The starting design was a 123-residue nanobody directed at a putative methyltransferase from the Bacteroidota/Chlorobiota group, and it could not be placed on that target with any certainty. All structures here were computed, and each effect on binding was a call based on how a prediction judged the interface, with nothing measured.

Target sequence: MLRSHTFAFMSDLPNWRDNLRREGGHWDDGRWYDIHLERRLPQAVPMLEELAMALPPLPPGATVCDLACGTGNAAATVLDAYPQVELVLLDEDPDLLSIAHEKVGQLTRNAEPLQVAVPSDGAPLPGGPYDLVVASLALHAIVGHEVDPAEAESRYELLFRSVLEPLRPGGHCLIGDHVGTLPLYPQLKAMERAGFTEVDCAWRQDDFFVAGGRKSP

Starting nanobody: EVQLLESGGGEVQPGGSLRLSCAASGFMVSKSRMSWYRQAPGKQREWVSTIFKEGVIFYAESVKGRFTISRDNAKNTLYLQMSSLRAEDTAVYYCATATEGGGGRREDHYDYWGQGTLVTVKP

Structure prediction before any mutation:
């Protein structure tokens, strides 16, 4: 009965089946996550493309954290643009982490999984220092959806503090997400209050956006 | 010189248990990505489980809930505890390591391999 990602709007099956090499085998909720993501949230693919275009320059050996990585779509996006980065895949769900690591491991041998709950109290993300923290469709779920706006703003601010701390000077946070409980402007204000500079929205379509900020050089 | 030596294989009835050991020398298991693989007669070698430096563990879907990978850093040894064994678990089991860097489940990401230990689950 319980499904990880129950969602209703569909008109067509996505052509991402070629990306599922796990023939005959039925992966857990993670495999269904990718299928349902493309069917439920058609803006997620354009969002990942816009996230790719918003990436800062990353030299070989730059360290990148995919925060609450899920099945690793953001990490794969970064690798497509910058194949020689060193990835940290951070998620609390060991099944999603396993899927993400298999996906990116086809592309690189430089990916390290860290199974941790994302800090929600301002404690630094583990595994740093980082040149980039990227998150795709993650922050709304970490913050939650049944909280009032003031509580949501506070949770975003603490989350962004956790991201800022392990960033190197001049490092970036880049988010691809959709609005839910908290509209975009208050989210960006929370990022500024956490200490990020150059906070801006790079792209928006309907509820989906790409936005980011920078740790002072 | 890096060496891996598997042991603990044998015959077992369906539903039984075995513990495989992989004694390592020439590197520290605590600082290495280590995996178990298996190869059934006439089949390609398949991934079973991986333990990473920081203690993250992945399992193949076919063994999840029945097998447990672990390591004893003081003995420099990797283990695979197998329970609820089935006929399809019959295979030669190998341990493997990547001592620097290394990706996930691709065989070519592993630098060193043991010679294997046979597990036979009777029909």
């Amino acid at each position: 009965m319980l499904r990880s990602h129950t969602f209703a709007f569909m008109s067509d099956l996505p052509n991402w089946r070629d990306n599922l090499r796990r023939e005959g085998g039925h992966w857990d909720d993670g495999r269904w996550y990718d299928i349902h993501l493309e069917r439920r949230l058609p803006q997620a693919v354009p969002m990942l493309e816009e996230l790719a275009m918003a990436l800062p320059p990353l030299p070989p050996g730059a360290t990148v954290c995919d925060l609450a990585c899920g099945t690793g779509n953001a990490a794969a996006t970064v690798l497509d643009a910058y194949p020689q980065v060193e990835l940290v895949l951070l998620d609390e769900d060991p099944d999603l982490l396993s899927i993400a690591h298999e996906k990116v491991g086809q592309l690189t041998r430089n990916a390290e999984p860290l199974q941790v709950a994302v800090p929600s109290d301002g404690a630094p993300l583990p595994g740093g220092p980082y040149d980039l923290v990227v998150a795709s469709l993650a922050l709304h779920a970490i913050v939650g959806h049944e909280v009032d706006p003031a509580e949501a703003e506070s949770r975003y601010e603490l989350l962004f503090r956790s991201v800022l701390e392990p960033l190197r000077p001049g490092g970036h946070c880049l988010i691809g997400d959709h609005v839910g409980t908290l509209p975009l402007y208050p989210q960006l204000k929370a990022m500024e209050r956490a200490g990020f500079t150059e906070v801006d929205c790079a792209w928006r379509q309907d509820d989906f956006f790409v936005a980011g900020g920078r740790k002072s050089p | 010189e890096v060496q891996l030596l598997e042991s603990g294989g044998g015959e077992v009835q369906p539903g039984g248990s075995l513990r495989l050991s992989c004694a390592a020398s020439g590197f520290m298991v605590s600082k290495s990505r280590m995996s178990w693989y298996r190869q059934a007669p006439g089949k390609q070698r398949e991934w079973v489980s991986t333990i990473f430096k920081e203690g993250v563990i992945f399992y193949a879907e076919s063994v999840k809930g029945r097998f447990t990978i672990s390591r004893d850093n003081a003995k420099n040894t990797l283990y695979l505890q197998m329970s609820s064994l089935r006929a399809e678990d019959t295979a030669v089991y190998y341990c493997a390591t990547a001592t620097e860097g290394g990706g996930g489940r691709r065989e070519d990401h592993y630098d060193y391999w043991g010679q294997g230990t046979l597990v036979t689950v009777k029909p």

Residues are numbered sequentially along each chain, and CDR1 to CDR3 are the nanobody's binding loops. Every swap was made in the binder, on the current lead.

## Design 1: E54S and H109D

E54S shortened and neutralized a CDR2 side chain, while H109D put an acid in CDR3. Neither original residue had assignable contacts. The modelled result was improved binding, and this design became the current lead.

S54 hydrogen-bonded to E112 and the P113 backbone on a target strand, and D109 made a backbone hydrogen bond with target R109. Removing an acid beside E112 and adding one near R109 both made electrostatic sense, though their effects were not separated.

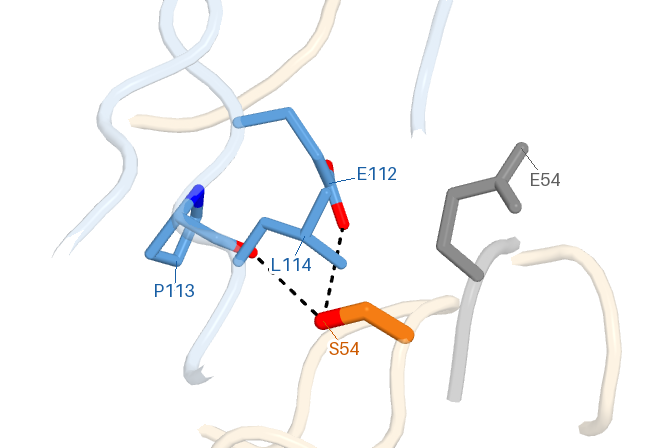
E54S beside target E112, P113 and L114, with the old side chain gray, the new one orange and target residues blue. Each close-up shows one of several predicted models, with close polar atoms joined by dashes; some don't hold up in repeat predictions, and the text doesn't count them.

## Design 2: G104S

G104S added a small polar side chain where CDR3 grazed target H101. In silico, affinity was on par with the current lead, which was retained.

S104 only brushed target H101 and R109. Binder D108 gained a salt bridge to R109, but D111 lost its own, D109 lost its hydrogen bond, and R106 brought a like charge close. These changes may have cancelled out.

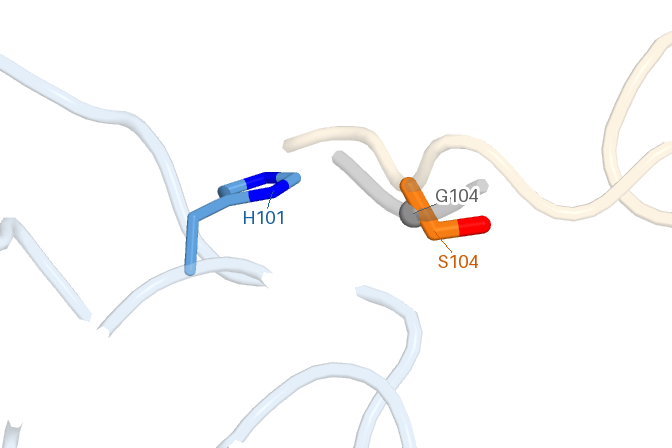
G104S beside target H101.

## Design 3: D109T

D109T replaced the aspartate that made a backbone hydrogen bond with target R109. Put simply, the binder was predicted to stick far less tightly.

No reliable placement remained. Threonine can make the same backbone bond, so the lost charge or the added branching probably mattered.

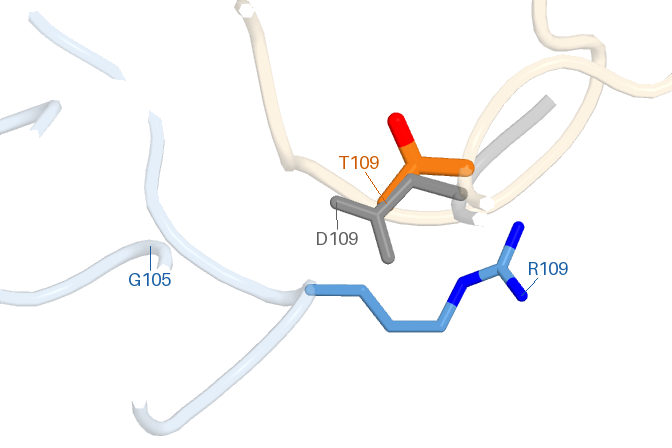
D109T near target G105 and R109.

## Design 4: V56M and G104Y

V56M lengthened a CDR2 residue resting on target P113, L114 and Q115, and G104Y put a ring where glycine skimmed target H101. With both introduced, the model showed much looser binding.

The complex became uncertain. Either larger side chain could have crowded the interface.

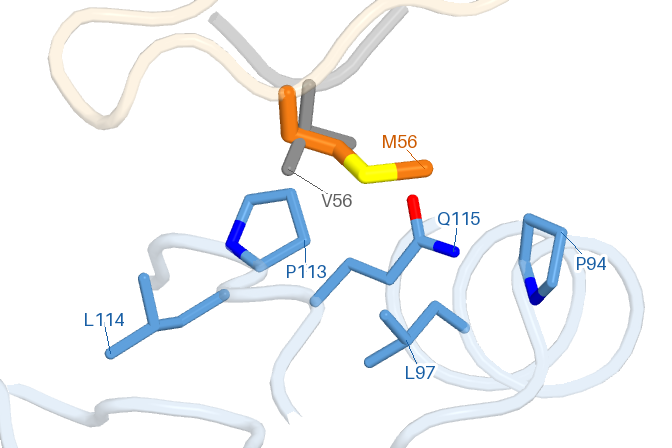
V56M among target P94, L97, P113, L114 and Q115.

## Design 5: F58Q and R105Y

F58Q removed a CDR2 ring lying against target L97, S98, H101 and P113. R105Y removed a CDR3 arginine that hydrogen-bonded to target S98 and formed a salt bridge with E102. The computed call was that binding was sharply down.

The binder had no convincing position, plausibly because it had surrendered both a nonpolar and a charged hold on the target helix.

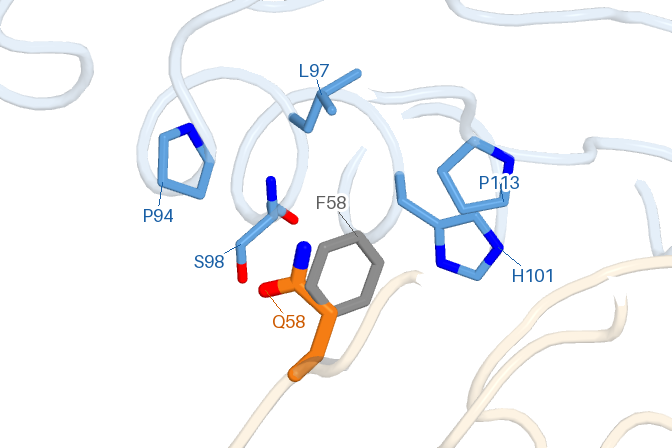
F58Q, laid onto the earlier design's pose, with target L97, S98, H101 and P113.

## Design 6: G104D and R106S

G104D placed an acid near target H101. R106S shortened an arginine that lay against target Q106 and hydrogen-bonded to the G105 and Q106 backbone. The pair was expected to make binding weaker.

D104 gained a hydrogen bond to H101, but S106 kept no lasting contact, and binder D109 lost its bond to target R109. The gain apparently did not cover the losses.

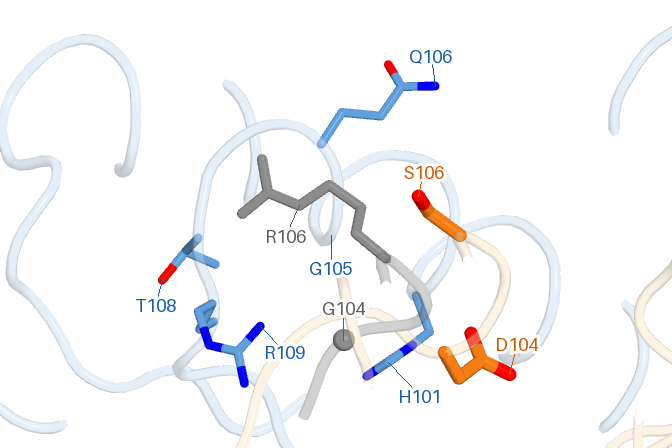
R106S and G104D with target H101, G105, Q106, T108 and R109.

## Design 7: G102R and G103F

G102R and G103F enlarged two CDR3 glycines whose backbones hydrogen-bonded to that of target R109. The model reported severely impaired binding.

No dependable arrangement emerged. Glycine permits close approach and unusual backbone angles, and one or both positions probably needed that freedom.

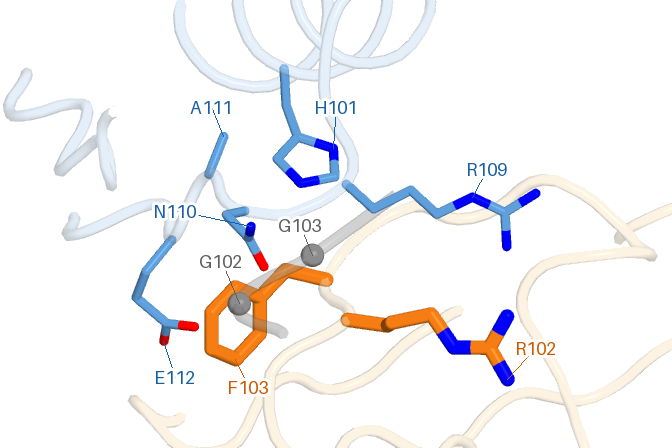
G103F and G102R with target H101 and R109 through E112.

## Design 8: D109Q

D109Q put a longer, neutral amide in place of the aspartate bonded to target R109. Computed affinity fell far below that of the current lead.

The binder's position was again unresolved. Since unbranched glutamine fared like threonine, the likelier need was a short, negative side chain near the target arginine.

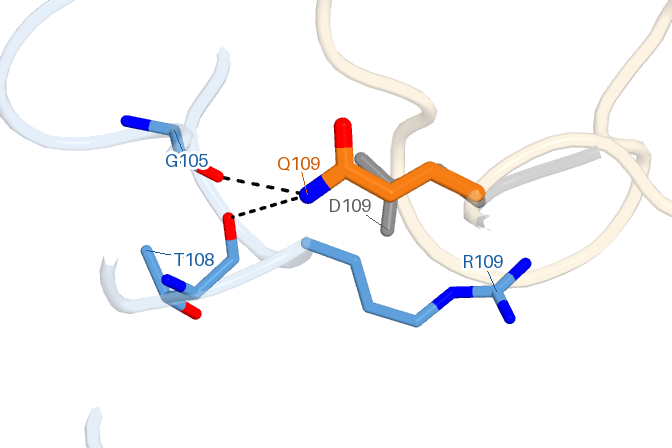
D109Q near target G105, T108 and R109.

## Design 9: F52W and R105Y

F52W enlarged a CDR2 ring seated against target H101, E112 and P113, while R105Y removed the arginine's links to target S98 and E102. In short, this binder was predicted to hold on much less tightly.

It found no trustworthy fit. Tryptophan may have been too large, but the loss of arginine could also have accounted for the result.

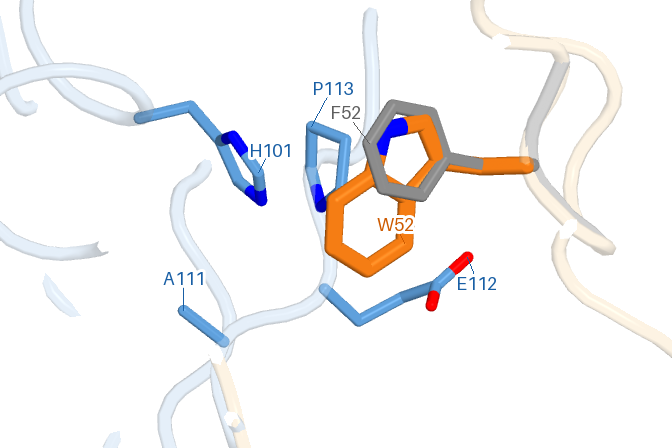
F52W, superimposed on the earlier design's pose, with target H101, A111, E112 and P113.

## Design 10: R33P and T99V

R33P removed a CDR1 positive charge close to target R109. T99V changed a CDR3 residue with no persistent target contact. Introducing both gave much tighter predicted binding, and the design became the current lead.

Neither new residue engaged the target steadily, and binder F52 lost its contact with target E112. Relief of repulsion between the arginines was a plausible cause, although V99 may have helped shape the loop.

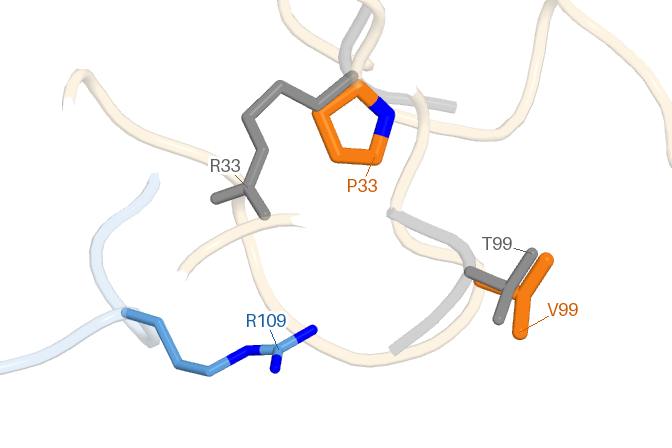
R33P and T99V with target R109.

## Design 11: F52T

F52T put a small polar residue in place of the ring that now rested on target H101 and P113. The prediction had binding steeply down.

T52 still reached P113 but no longer H101, suggesting that phenylalanine's value lay in spanning the target's strand and helix.

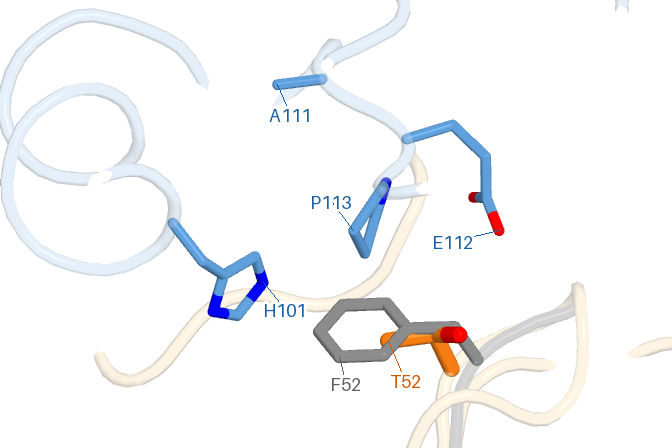
F52T with target H101, A111, E112 and P113.

## Design 12: F52K

F52K exchanged the same ring, against target H101 and P113, for a flexible, charged chain. This swap was expected to make binding far weaker.

The complex could not be reliably modelled. Lysine had length, but presumably lacked the flat, nonpolar face this patch favored.

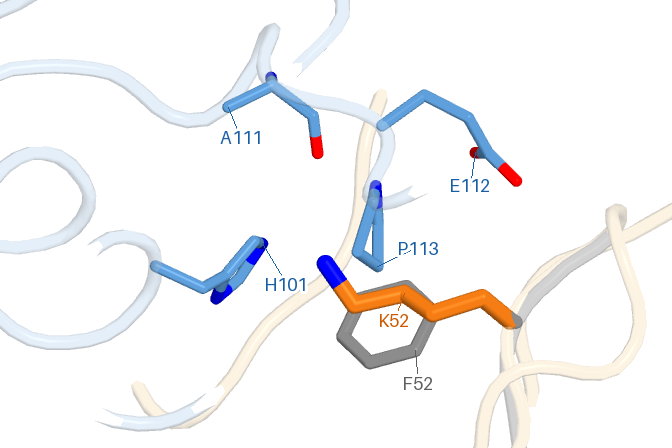
F52K, laid onto the earlier design's pose, with target H101, A111, E112 and P113.

## Design 13: R105Q and D108A

R105Q replaced the arginine that bonded to target S98 and E102, though it also lay near the like-charged target R31. D108A trimmed a residue making a backbone hydrogen bond with target R109. The model returned impaired binding.

Both new residues merely grazed the former bonding partners, and binder E100 lost its backbone bond to R109. Any relief near R31 seemed outweighed by the lost polar contacts.

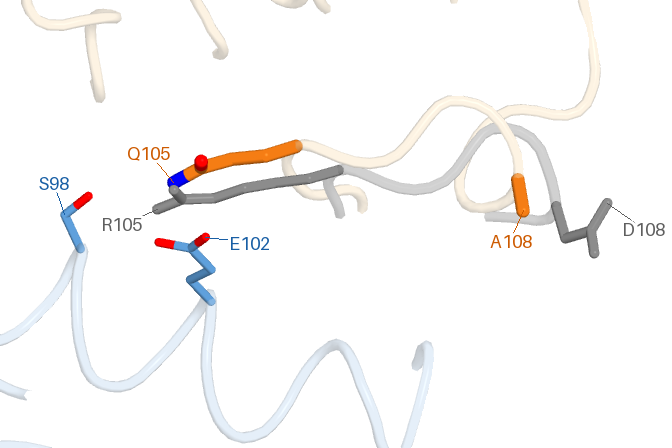
R105Q and D108A with target S98 and E102.

## Design 14: S54D and F58P

S54D put an acid where serine hydrogen-bonded to target E112 and P113. F58P removed the ring covering target L97, S98, H101 and P113. In silico, affinity declined greatly relative to the current lead.

No clear placement survived. Repulsion from E112, lost aromatic packing or proline's backbone constraint could each have contributed.

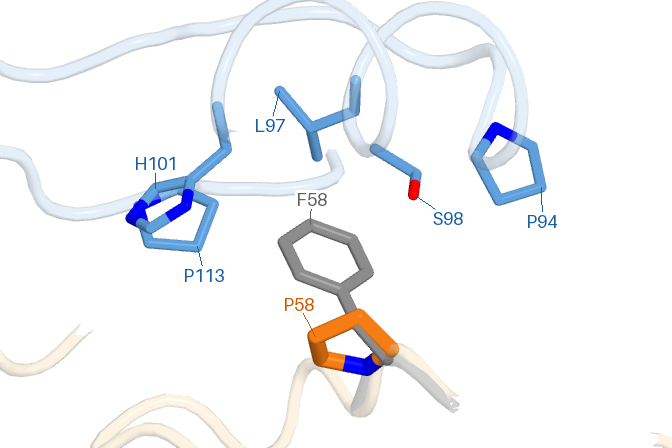
F58P, superimposed on the earlier design's pose, with target L97, S98, H101 and P113.

## Design 15: P33Y

P33Y put tyrosine in place of a CDR1 proline that had no regular target partner. Put simply, the binder was predicted to stick more tightly, and it became the current lead.

Y33 only brushed target R109, but binder G103 gained backbone-to-backbone bonds with target R109 and A111. Binder R105 gained a hydrogen bond to target H101 while losing its E102 salt bridge, and binder S54 and E100 each lost a hydrogen bond. The benefit may have been indirect, through a reseating of CDR3.

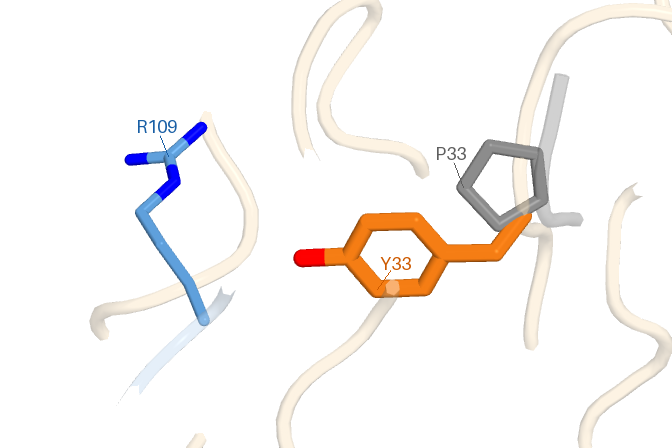
P33Y beside target R109.

## Design 16: G102T and G104Q

G102T altered a glycine paired with the backbone of target R109, and G104Q one that lightly touched target H101, G105, T108 and R109. With these in place, modelled binding was much looser.

Both new residues hydrogen-bonded to the target backbone, yet binder G103 lost its backbone bonds to target R109 and A111, and binder K53 came away from target E112. The added side chains seemingly displaced more valuable contacts.

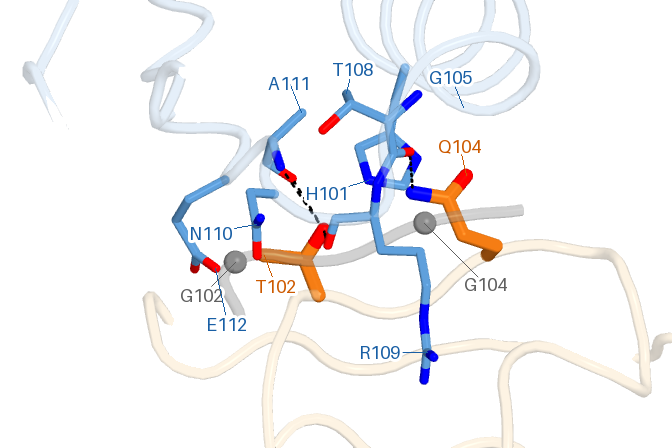
G102T and G104Q with target H101, G105 and T108 through E112.

## Design 17: G102A and G104V

G102A and G104V gave nonpolar side chains to the same glycines beside target R109. The computational call put binding far down, leaving the current lead unchanged.

A102 kept its backbone bond and nestled against target N110, A111 and E112, while V104 met R109. However, binder G103 and R105 lost backbone bonds to target A111 and G105, respectively. Extra packing appeared a poor substitute for close backbone pairing.

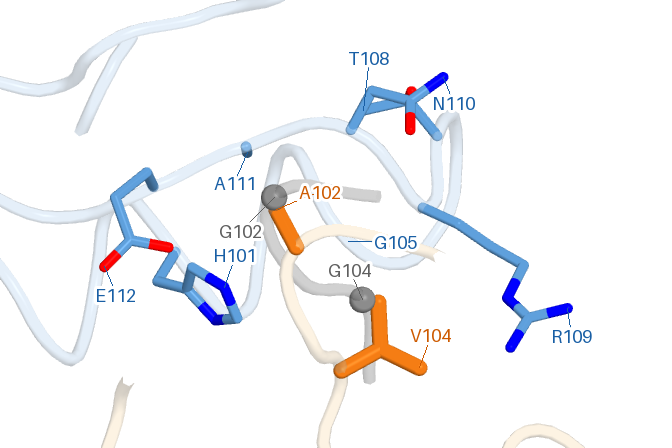
G102A and G104V with target H101, G105 and T108 through E112.

## The resulting binder

Design 15 was the best overall. It carried R33Y, E54S, T99V and H109D relative to the start and was predicted to bind far better.

Final nanobody: EVQLLESGGGEVQPGGSLRLSCAASGFMVSKSYMSWYRQAPGKQREWVSTIFKSGVIFYAESVKGRFTISRDNAKNTLYLQMSSLRAEDTAVYYCATAVEGGGGRREDDYDYWGQGTLVTVKP

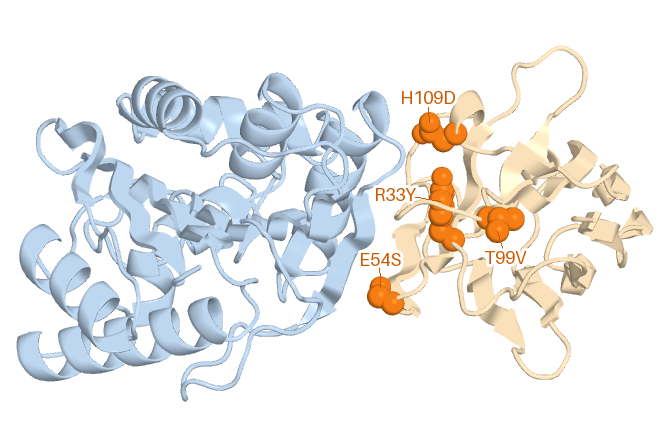
The whole final complex, with the target pale blue, the binder pale orange and side chains that differ from the start as orange spheres.

The predictions favored a binder spanning the target's helix around H101, loop around R109 and strand around P113. In CDR2, that meant phenylalanines at 52 and 58 bridging helix and strand, with V56 and a small, neutral hydrogen-bonding residue at 54 along the strand. In CDR3, it meant glycines at 102 and 103 for backbone pairing, arginines at 105 and 106 reaching the helix, and aspartates at 109 and 111 beside target R109. Tyrosine was preferred at binder position 33. Single swaps supported Y33, F52 and D109, whereas the other preferences rested on paired swaps or modelled contacts.

The features to avoid, by the same predictions, were loss of the binder's ring at 52 or acid at 109, and probably a positive charge at 33 or an acid at 54. Serine was tolerated at 104, but every other design that altered the glycines from 102 to 104 fared worse, even when it gained contacts.